User: The target is a HAD-superfamily hydrolase, subfamily IA, variant 3, from Anaeromyxobacter sp.

Target sequence: MQRVPHGRAAPTLQDMARPEAVLLDVDGTMVDSVDLHARAWQEALRRFGRDVPLPEVRRQIGKGGDQLVPVFLPPEQLAREGEALERFRAELWRREYMAQVRPFPGARALLRRAREAGLRVALASSGSEEEVAHNRRLLDVDALLEGSTTSDDAARSKPHPDIFEAALARVRAPPERAIAVGDSPWDALAAGRAGVRTVGLLSGGFEERELREAGCVAIYAGPADLLARFDESPLARG

Starting minibinder sequence: SSYRRRLRRKIRRLRELIKDLQEFMKENSSSLSDSRLEFFRRFLRKLKRRLRRYYRELRRADRERRRRRRRRRRR

Folding the sequences together gives this model.
């Protein structure tokens, strides 16, 4: 790699390929919460008359409520009761589930390693402001972040690109100089629609084939695995 | 309503992001490459279009709320 002088020297091809920023999903990626979210949504759906098997709900985790609820509620019920269902789920999450969330092993350390490598870091979450704030405190990562997104940063949640577009703005990077880390097809689809490559993690329970079909360029078991192999990963290499 | 409150939160966050990006571009205009400046200008235009859309949606929601309230009072 050619050394660039101070100022506006032309970058080498390797410098142009290396990411400047990493955009990370939270649920299923940094914190072990996918099954908890699936149970909370299942309970909310049942309260509103929809008995949905847990695996079917689980496959929708990674979306925000605006993309998840319409999968299961017919249009008339969605219009009448969708907001009440989302409110019920949010209250249920706060009361019954949020305190059970735990970080995946290596989650905070992965973010520290990314910062040490010179990457700007943002969380790219579809969760509510309250959910994101809780997870930031749980992970103790605020000092490592350029920012984080919530459902309020998007017109539409994953798999639409809105969340990753907001994350790109916070890290001040063009899409080709960023890399996303997520655990679901919804992450890969959303990031890809924003022009950002995705590293997939198996930690959220989606299969490797599904993640690759959605566009993931590399797969790791979870944050600790990606950390252990950081130097060979897309986060480090040009 | 909860829809209108959510929309107001989205507007607030988007205005903050637009302001931060504008300030960043102003402070760094001489040090950023032409291609990066053009990327940020295009991105800023996209964000501003979304903001205008949100304001139209909020005005529409306010009009619908007022029409529904008038119909109830006439009954």
């Amino acid at each position: 790699m050619q050394r660039v002088p101070h100022g506006r020297a032309a970058p080498t091809l390797q410098d142009m390929a290396r990411p400047e920023a990493v955009l990370l999903d939270v649920d299923g990626t940094m914190v072990d919460s996918v099954d908890l979210h699936a149970r909370a949504w299942q309970e909310a759906l049942r309260r509103f008359g929809r008995d949905v098997p847990l695996p079917e709900v689980r496959r929708q985790i990674g979306k925000g409520g605006d993309q998840l609820v319409p999968v299961f509620l017919p249009p008339e019920q969605l219009a009448r009761e969708g907001e009440a269902l989302e409110r019920f789920r949010a209250e249920l999450w706060r009361r019954e589930y949020m305190a059970q969330v735990r970080p995946f092993p290596g989650a905070r350390a992965l973010l520290r390693r990314a910062r040490e490598a010179g990457l700007r870091v943002a969380l790219a979450s579809s969760g509510s402001e309250e959910e994101v704030a809780h997870n930031r405190r749980l992970l103790d990562v605020d000092a490592l972040l350029e920012g984080s997104t919530t459902s309020d940063d998007a017109a539409r949640s994953k798999p639409h690109p809105d969340i990753f577009e907001a994350a790109l703005a916070r890290v001040r990077a063009p899409p080709e100089r960023a890399i996303a880390v997520g655990d679901s097809p919804w992450d890969a689809l959303a990031a890809g629609r924003a022009g950002v490559r995705t590293v997939g993690l198996l930690s959220g329970g989606f299969e490797e084939r599904e993640l690759r079909e959605a566009g993931c360029v590399a797969i790791y078991a979870g944050p600790a695995d990606l950390l252990a192999r950081f130097d060979e990963s897309p986060l480090a290499r040009g | 309503s909860s829809y209108r409150r959510r929309l107001r939160r989205k507007i607030r966050r988007l205005r903050e992001l637009i302001k931060d990006l504008q300030e960043f571009m102003k402070e760094n205009s001489s040090s950023l490459s032409d291609s990066r400046l053009e990327f940020f200008r295009r991105f800023l235009r996209k964000l501003k279009r979304r903001l205008r859309r949100y304001y139209r949606e909020l005005r529409r929601a306010d009009r619908e709320r007022r029409r529904r309230r008038r119909r109830r009072r006439r009954r």

Advisor: All structures and outcomes here are computed rather than measured, with each effect coming from a comparison of predicted interfaces.

User: What does Phe43Gln, in the binder's second helix, do?

Advisor: Predicted binding is stronger, so this candidate becomes the incumbent. Phe43 lies against Glu165 and Ala169 on a target helix, whereas Gln43 makes no lasting contact. Elsewhere, binder Phe39 picks up target Ala173, and binder Leu17 loses target Ala166. These shifts don't clearly explain the gain.

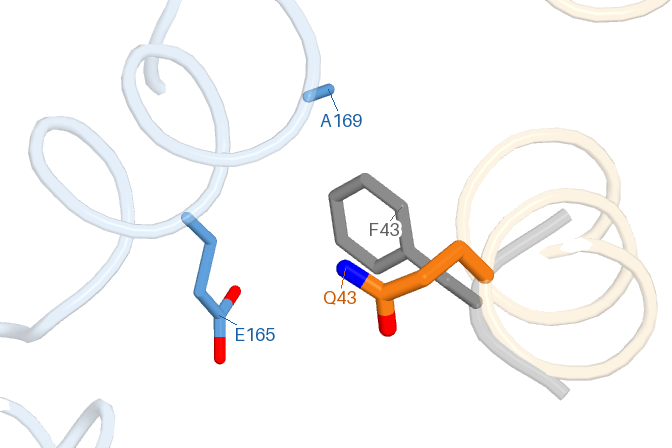
Phe43Gln beside target Glu165 and Ala169, with the old side chain in gray, the new one in orange and target residues in blue. Each close-up shows one of several predicted models, with close polar atoms joined by dashes; the discussion ignores those that don't recur across predictions.

User: With Gln43 in place, what about Arg50Tyr, farther along that helix?

Advisor: Predicted binding is much weaker. Arg50 rests against target Asp162 and forms a salt bridge with Glu165, while the tyrosine candidate has no reliable placement on the target. This acidic patch probably needs a positive charge, which tyrosine cannot supply.

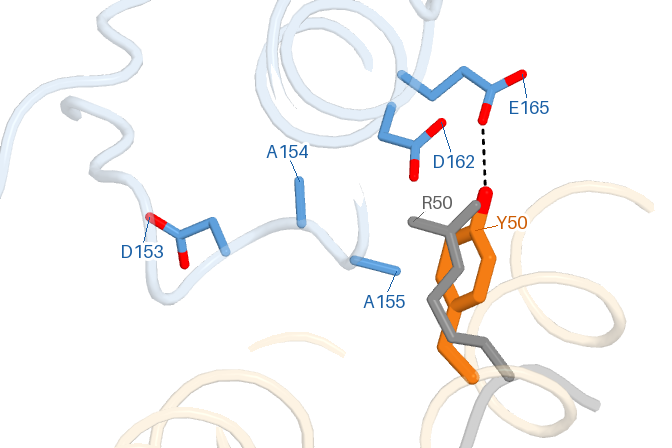
Arg50Tyr with target Asp153, Ala154, Ala155, Asp162 and Glu165.

User: And Arg6Tyr, in the binder's first helix?

Advisor: That mutation makes predicted binding far weaker, and the complex can no longer be modelled with confidence. In the incumbent, Arg6 only grazes target Asp152, which hardly accounts for so large a loss. Its charge may matter, since in the starting design it pairs with target Glu83.

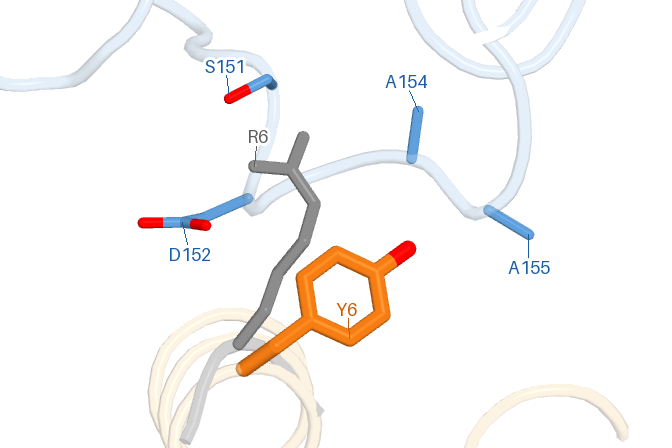
Arg6Tyr near target Ser151, Asp152, Ala154 and Ala155.

User: How does Ser2His fare, at the start of that helix?

Advisor: Predicted binding is essentially unchanged, and the incumbent stays. Ser2 hydrogen-bonds to target Glu83, while the larger histidine leans on target Arg87 instead. One contact seems to substitute for the other.

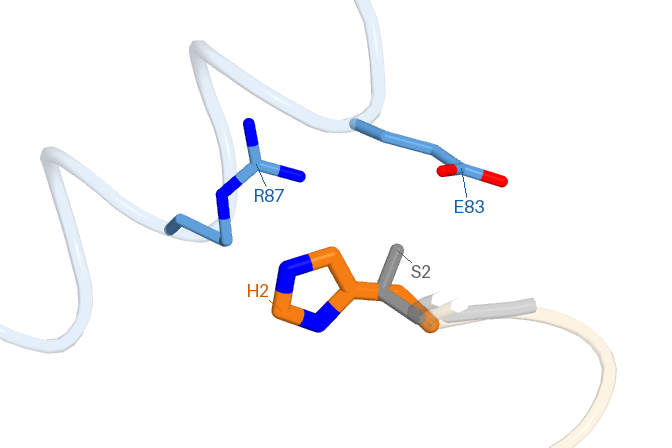
Ser2His with target Glu83 and Arg87.

User: What happens with Arg13Ser, also in the first helix?

Advisor: The candidate is predicted to bind much more weakly. Arg13 lies along target Asp152 and Asp153 and forms a salt bridge with Asp153, though it also sits near the like-charged target Arg170. With serine, no dependable binding arrangement emerges. A short, neutral side chain presumably lacks both the reach and the charge for these aspartates.

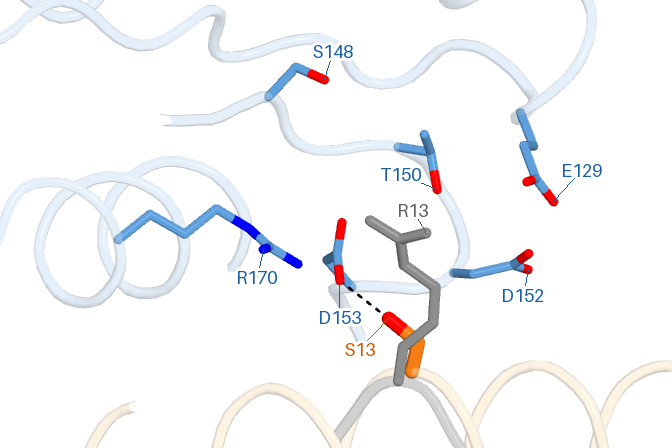
Arg13Ser among target Glu129, Ser148, Thr150, Asp152, Asp153 and Arg170.

User: Arg36Asp reverses a charge in the second helix. What follows?

Advisor: Predicted binding stays about level, so Arg36 remains. On the target, the arginine forms a salt bridge with Glu20, hydrogen-bonds to the Arg172 backbone and rests on Pro174, but it is also close to the positive Arg120. Aspartate trades all this for a salt bridge with target Arg177. Binder Phe39 and Tyr54 also lose touch with target Ala173 and Ala155, respectively. With both charges on offer nearby, either sign can apparently find a partner.

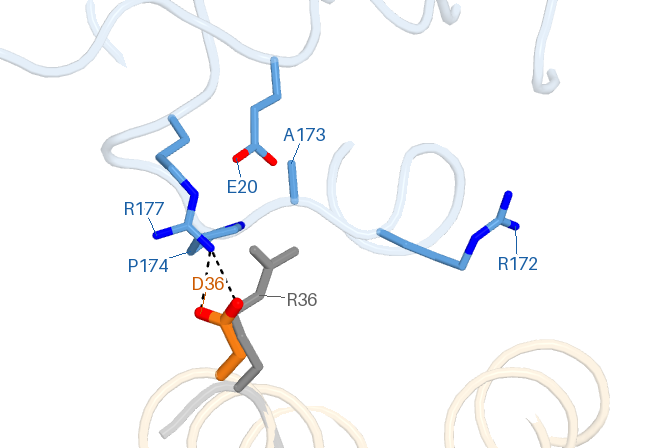
Arg36Asp with target Glu20, Arg172, Ala173, Pro174 and Arg177.

User: What about Arg36Ile?

Advisor: Here predicted binding is weaker. Isoleucine gives up the arginine's polar interactions and only brushes target Pro174. Binder Phe40 gains target Ala173, while Phe39 and Tyr54 lose the same contacts as with aspartate. Since those losses are shared, the likelier cause is that isoleucine has no salt bridge to offer in exchange.

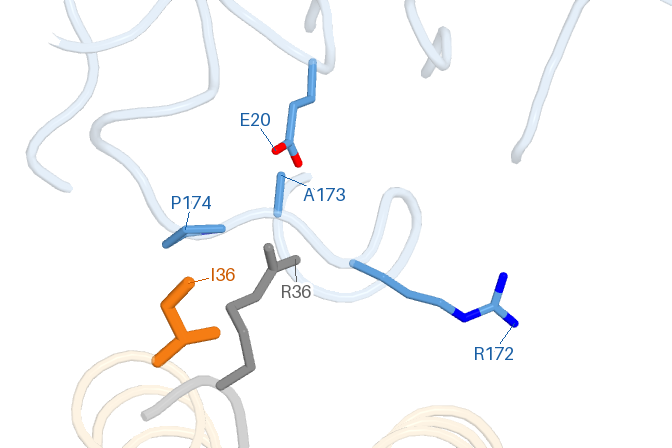
Arg36Ile with target Glu20, Arg172, Ala173 and Pro174.

User: Back in the first helix, what does Phe24Met do?

Advisor: It leaves predicted binding far weaker. Phe24 sits against Arg172 in a target loop, and with methionine the binder's position becomes uncertain. An aromatic ring can offer a broad, flat face to an arginine, and a flexible methionine may be a poor substitute.

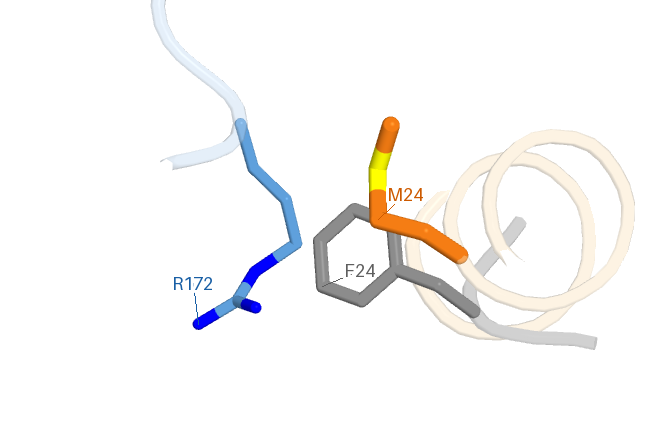
Phe24Met beside target Arg172.

User: Arg9Lys keeps a positive charge in the first helix. How does it compare?

Advisor: Weaker binding is predicted. Arg9 both lies against target Asp152 and forms a salt bridge with it, whereas lysine keeps the touch but loses the bridge. Arginine's longer reach and forked guanidinium group probably suit this carboxylate better.

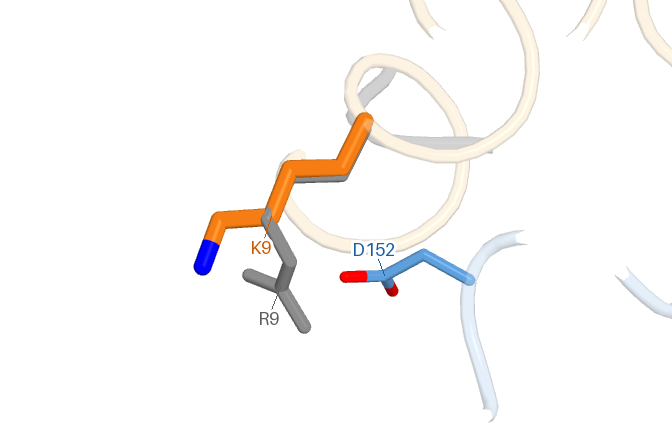
Arg9Lys beside target Asp152.

User: And Phe24Leu?

Advisor: Predicted binding is much weaker than the incumbent's. In place of the phenylalanine's contact with target Arg172, there is no trustworthy model of the complex. Leucine and methionine are both hydrophobic, so that property alone seems insufficient here.

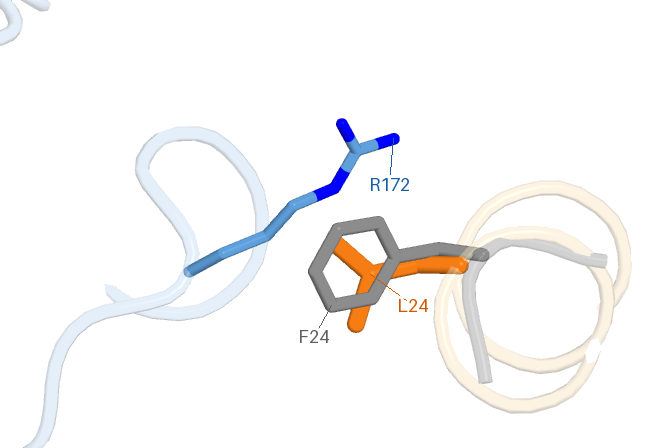
Phe24Leu beside target Arg172, with the variant laid onto the earlier design's pose.

User: What about Phe24Asp?

Advisor: This candidate's predicted binding is weaker, though the drop is smaller than with leucine or methionine. Asp24 still touches target Arg172 but forms no salt bridge with it, and binder Tyr54 loses its contact with target Ala155. An opposite charge does not appear to make up for the missing ring.

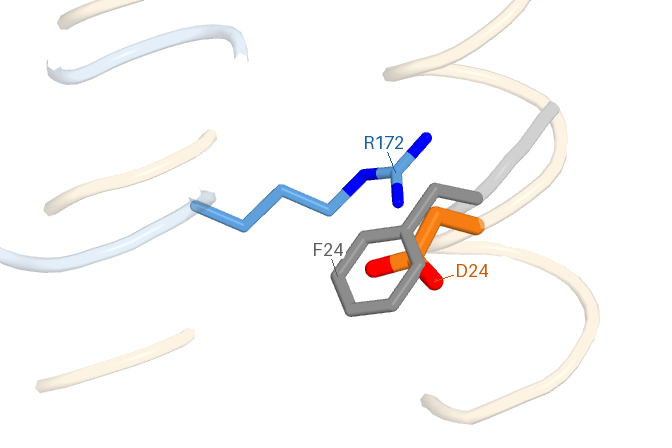
Phe24Asp beside target Arg172.

User: How does Arg13Thr do?

Advisor: Predicted binding comes out far weaker. As with serine, the binder has no convincing placement once the arginine's hold on target Asp152 and Asp153 is removed. Threonine adds a methyl group but is still short and uncharged, which likely leaves the same need unmet.

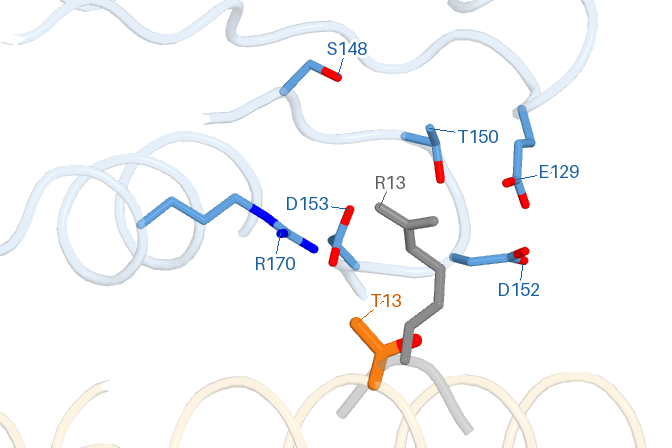
Arg13Thr among target Glu129, Ser148, Thr150, Asp152, Asp153 and Arg170.

User: What is the effect of Lys10Arg, in the first helix?

Advisor: The mutation weakens predicted binding. Lys10 lies against target Asp152 and hydrogen-bonds to the backbones of Ser151 and Ala154. Arginine keeps the Asp152 and Ala154 interactions and adds contact with Ala155, but loses the bond to Ser151. Lysine's compact tip may fit this stretch of target backbone better.

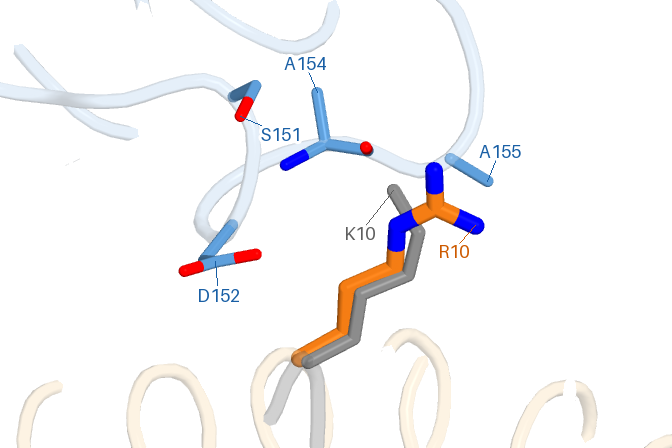
Lys10Arg with target Ser151, Asp152, Ala154 and Ala155.

User: And Lys46Ile, in the second helix?

Advisor: The result is far weaker predicted binding, with no well-defined complex. Lys46 makes only glancing contact with target Glu165 in the incumbent, so contacts alone don't explain the size of the drop. It does form a salt bridge with Glu165 in the starting design, which suggests that its charge is useful here.

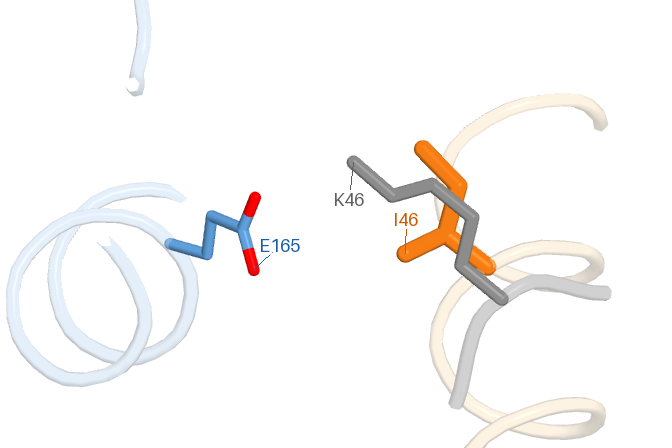
Lys46Ile beside target Glu165.

User: What does Phe24His give?

Advisor: It gives weaker predicted binding, a milder loss than with methionine or leucine. Histidine still rests on target Arg172, so the contacts show no clear cause. Perhaps the flat ends of histidine and aspartate partly stand in for phenylalanine, with too little surface to match it.

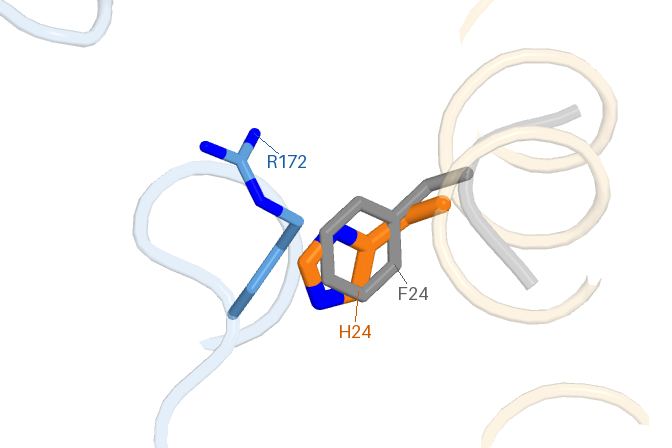
Phe24His beside target Arg172.

User: How about Arg13Lys?

Advisor: Binding is predicted to be weaker, though less severely than with serine or threonine. Lysine keeps the salt bridge to target Asp153 and the contact with Asp152, remains near Arg170, and even adds a salt bridge to Glu129. However, it no longer lies snugly against Asp153. Length and charge seem to do part of the job, with arginine's broad tip supplying the rest.

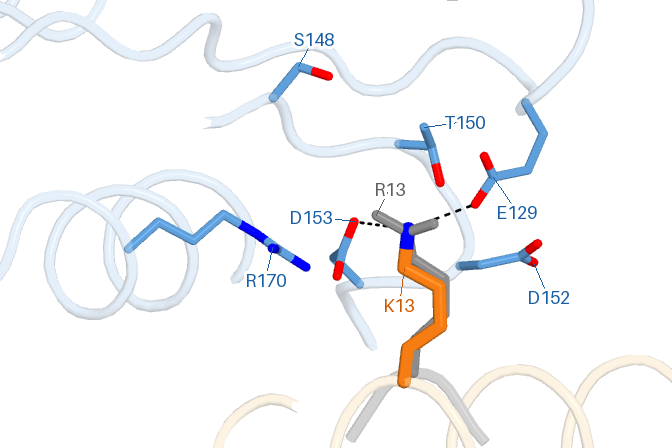
Arg13Lys among target Glu129, Ser148, Thr150, Asp152, Asp153 and Arg170.

User: What happens with Leu47Phe, in the second helix?

Advisor: Predicted binding is much stronger, and this candidate takes over as the incumbent. Leu47 has no consistent contact with the target, but Phe47 settles onto Glu165 and Ala169, the residues that Phe43 originally covered from one helical turn away. Binder Leu17 regains target Ala166, and Lys46 lies more closely against Glu165. Meanwhile, binder Lys10 loses its bond to Ser151, Phe39 leaves Ala173, and Arg36 comes near the like-charged target Arg177. The larger ring probably reaches a surface that leucine leaves uncovered, outweighing those costs.

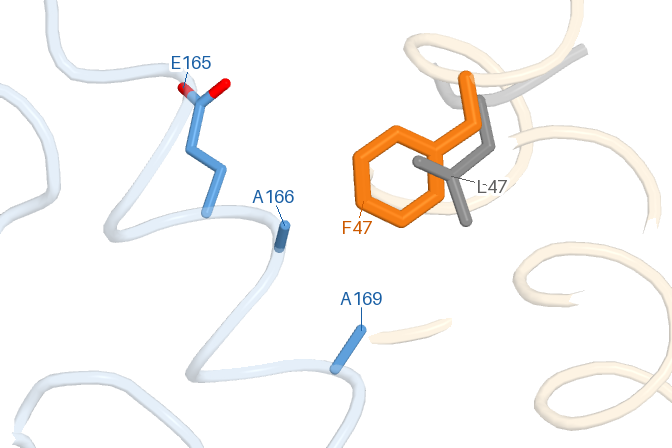
Leu47Phe with target Glu165, Ala166 and Ala169.

User: With Gln43 and Phe47 both carried forward, what does Arg52Ala do in the same helix?

Advisor: It makes no appreciable difference to predicted binding, and the incumbent stands. Neither arginine nor alanine keeps any contact with the target there, which probably explains why this charge is dispensable.

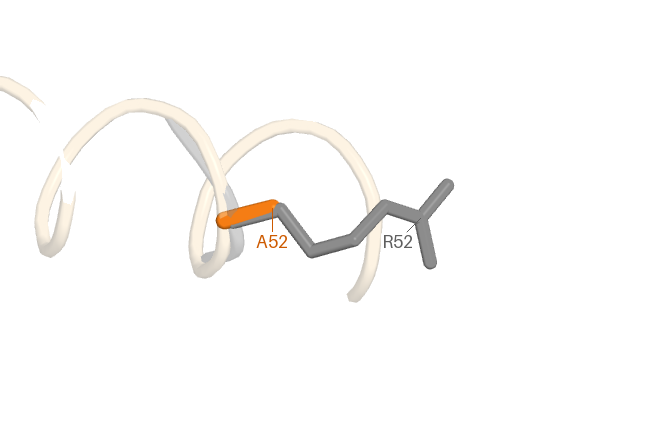
Arg52Ala, with no target residue close enough to be drawn.

User: Which design is best overall?

Advisor: It is the one carrying Phe43Gln and Leu47Phe, with far stronger predicted binding than the start and a confidently modelled interface. In this complex, Gln43 also hydrogen-bonds to the backbone of target Glu165. Phe47 appears only alongside Gln43, so whether it needs that neighbor is unknown.

Final sequence: SSYRRRLRRKIRRLRELIKDLQEFMKENSSSLSDSRLEFFRRQLRKFKRRLRRYYRELRRADRERRRRRRRRRRR

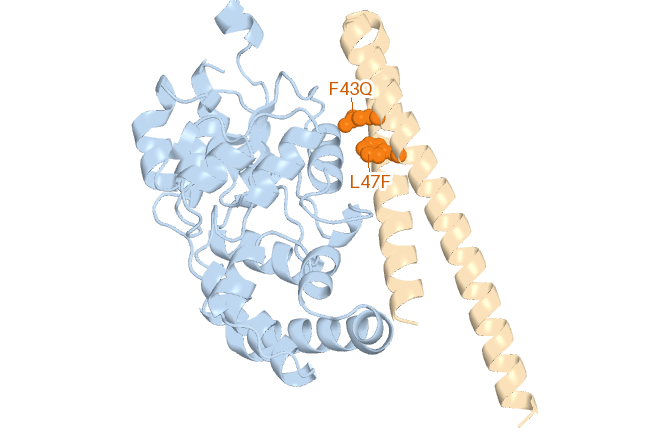
The whole final complex, with the target in pale blue, the binder in pale orange and the side chains that differ from the start as orange spheres.

User: So what does this target want from a binder?

Advisor: The predictions favor long, positive side chains facing its acidic patches. On the binder's first helix, that means Arg9 and Arg13 at target Asp152 and Asp153, Lys10 beside the Ala154 backbone, and Arg6 toward Glu83. On the second, it means Lys46 and Arg50 at target Glu165, with Arg50 also reaching Asp162.

They also favor phenylalanine at binder position 47, over target Glu165 and Ala169, and at position 24, against Arg172. Glutamine is preferred to the original phenylalanine at 43. Binder Leu17, Phe39, Phe40 and Tyr54 complete the interface, though no candidate tests them. Position 36 accepts arginine or aspartate, position 2 accepts serine or histidine, and position 52 tolerates alanine.

The predictions argue against removing the charge at 6, 13, 46 or 50, exchanging arginine and lysine at 9, 10 or 13, and placing isoleucine at 36. They also disfavor every replacement tried for Phe24, especially leucine and methionine.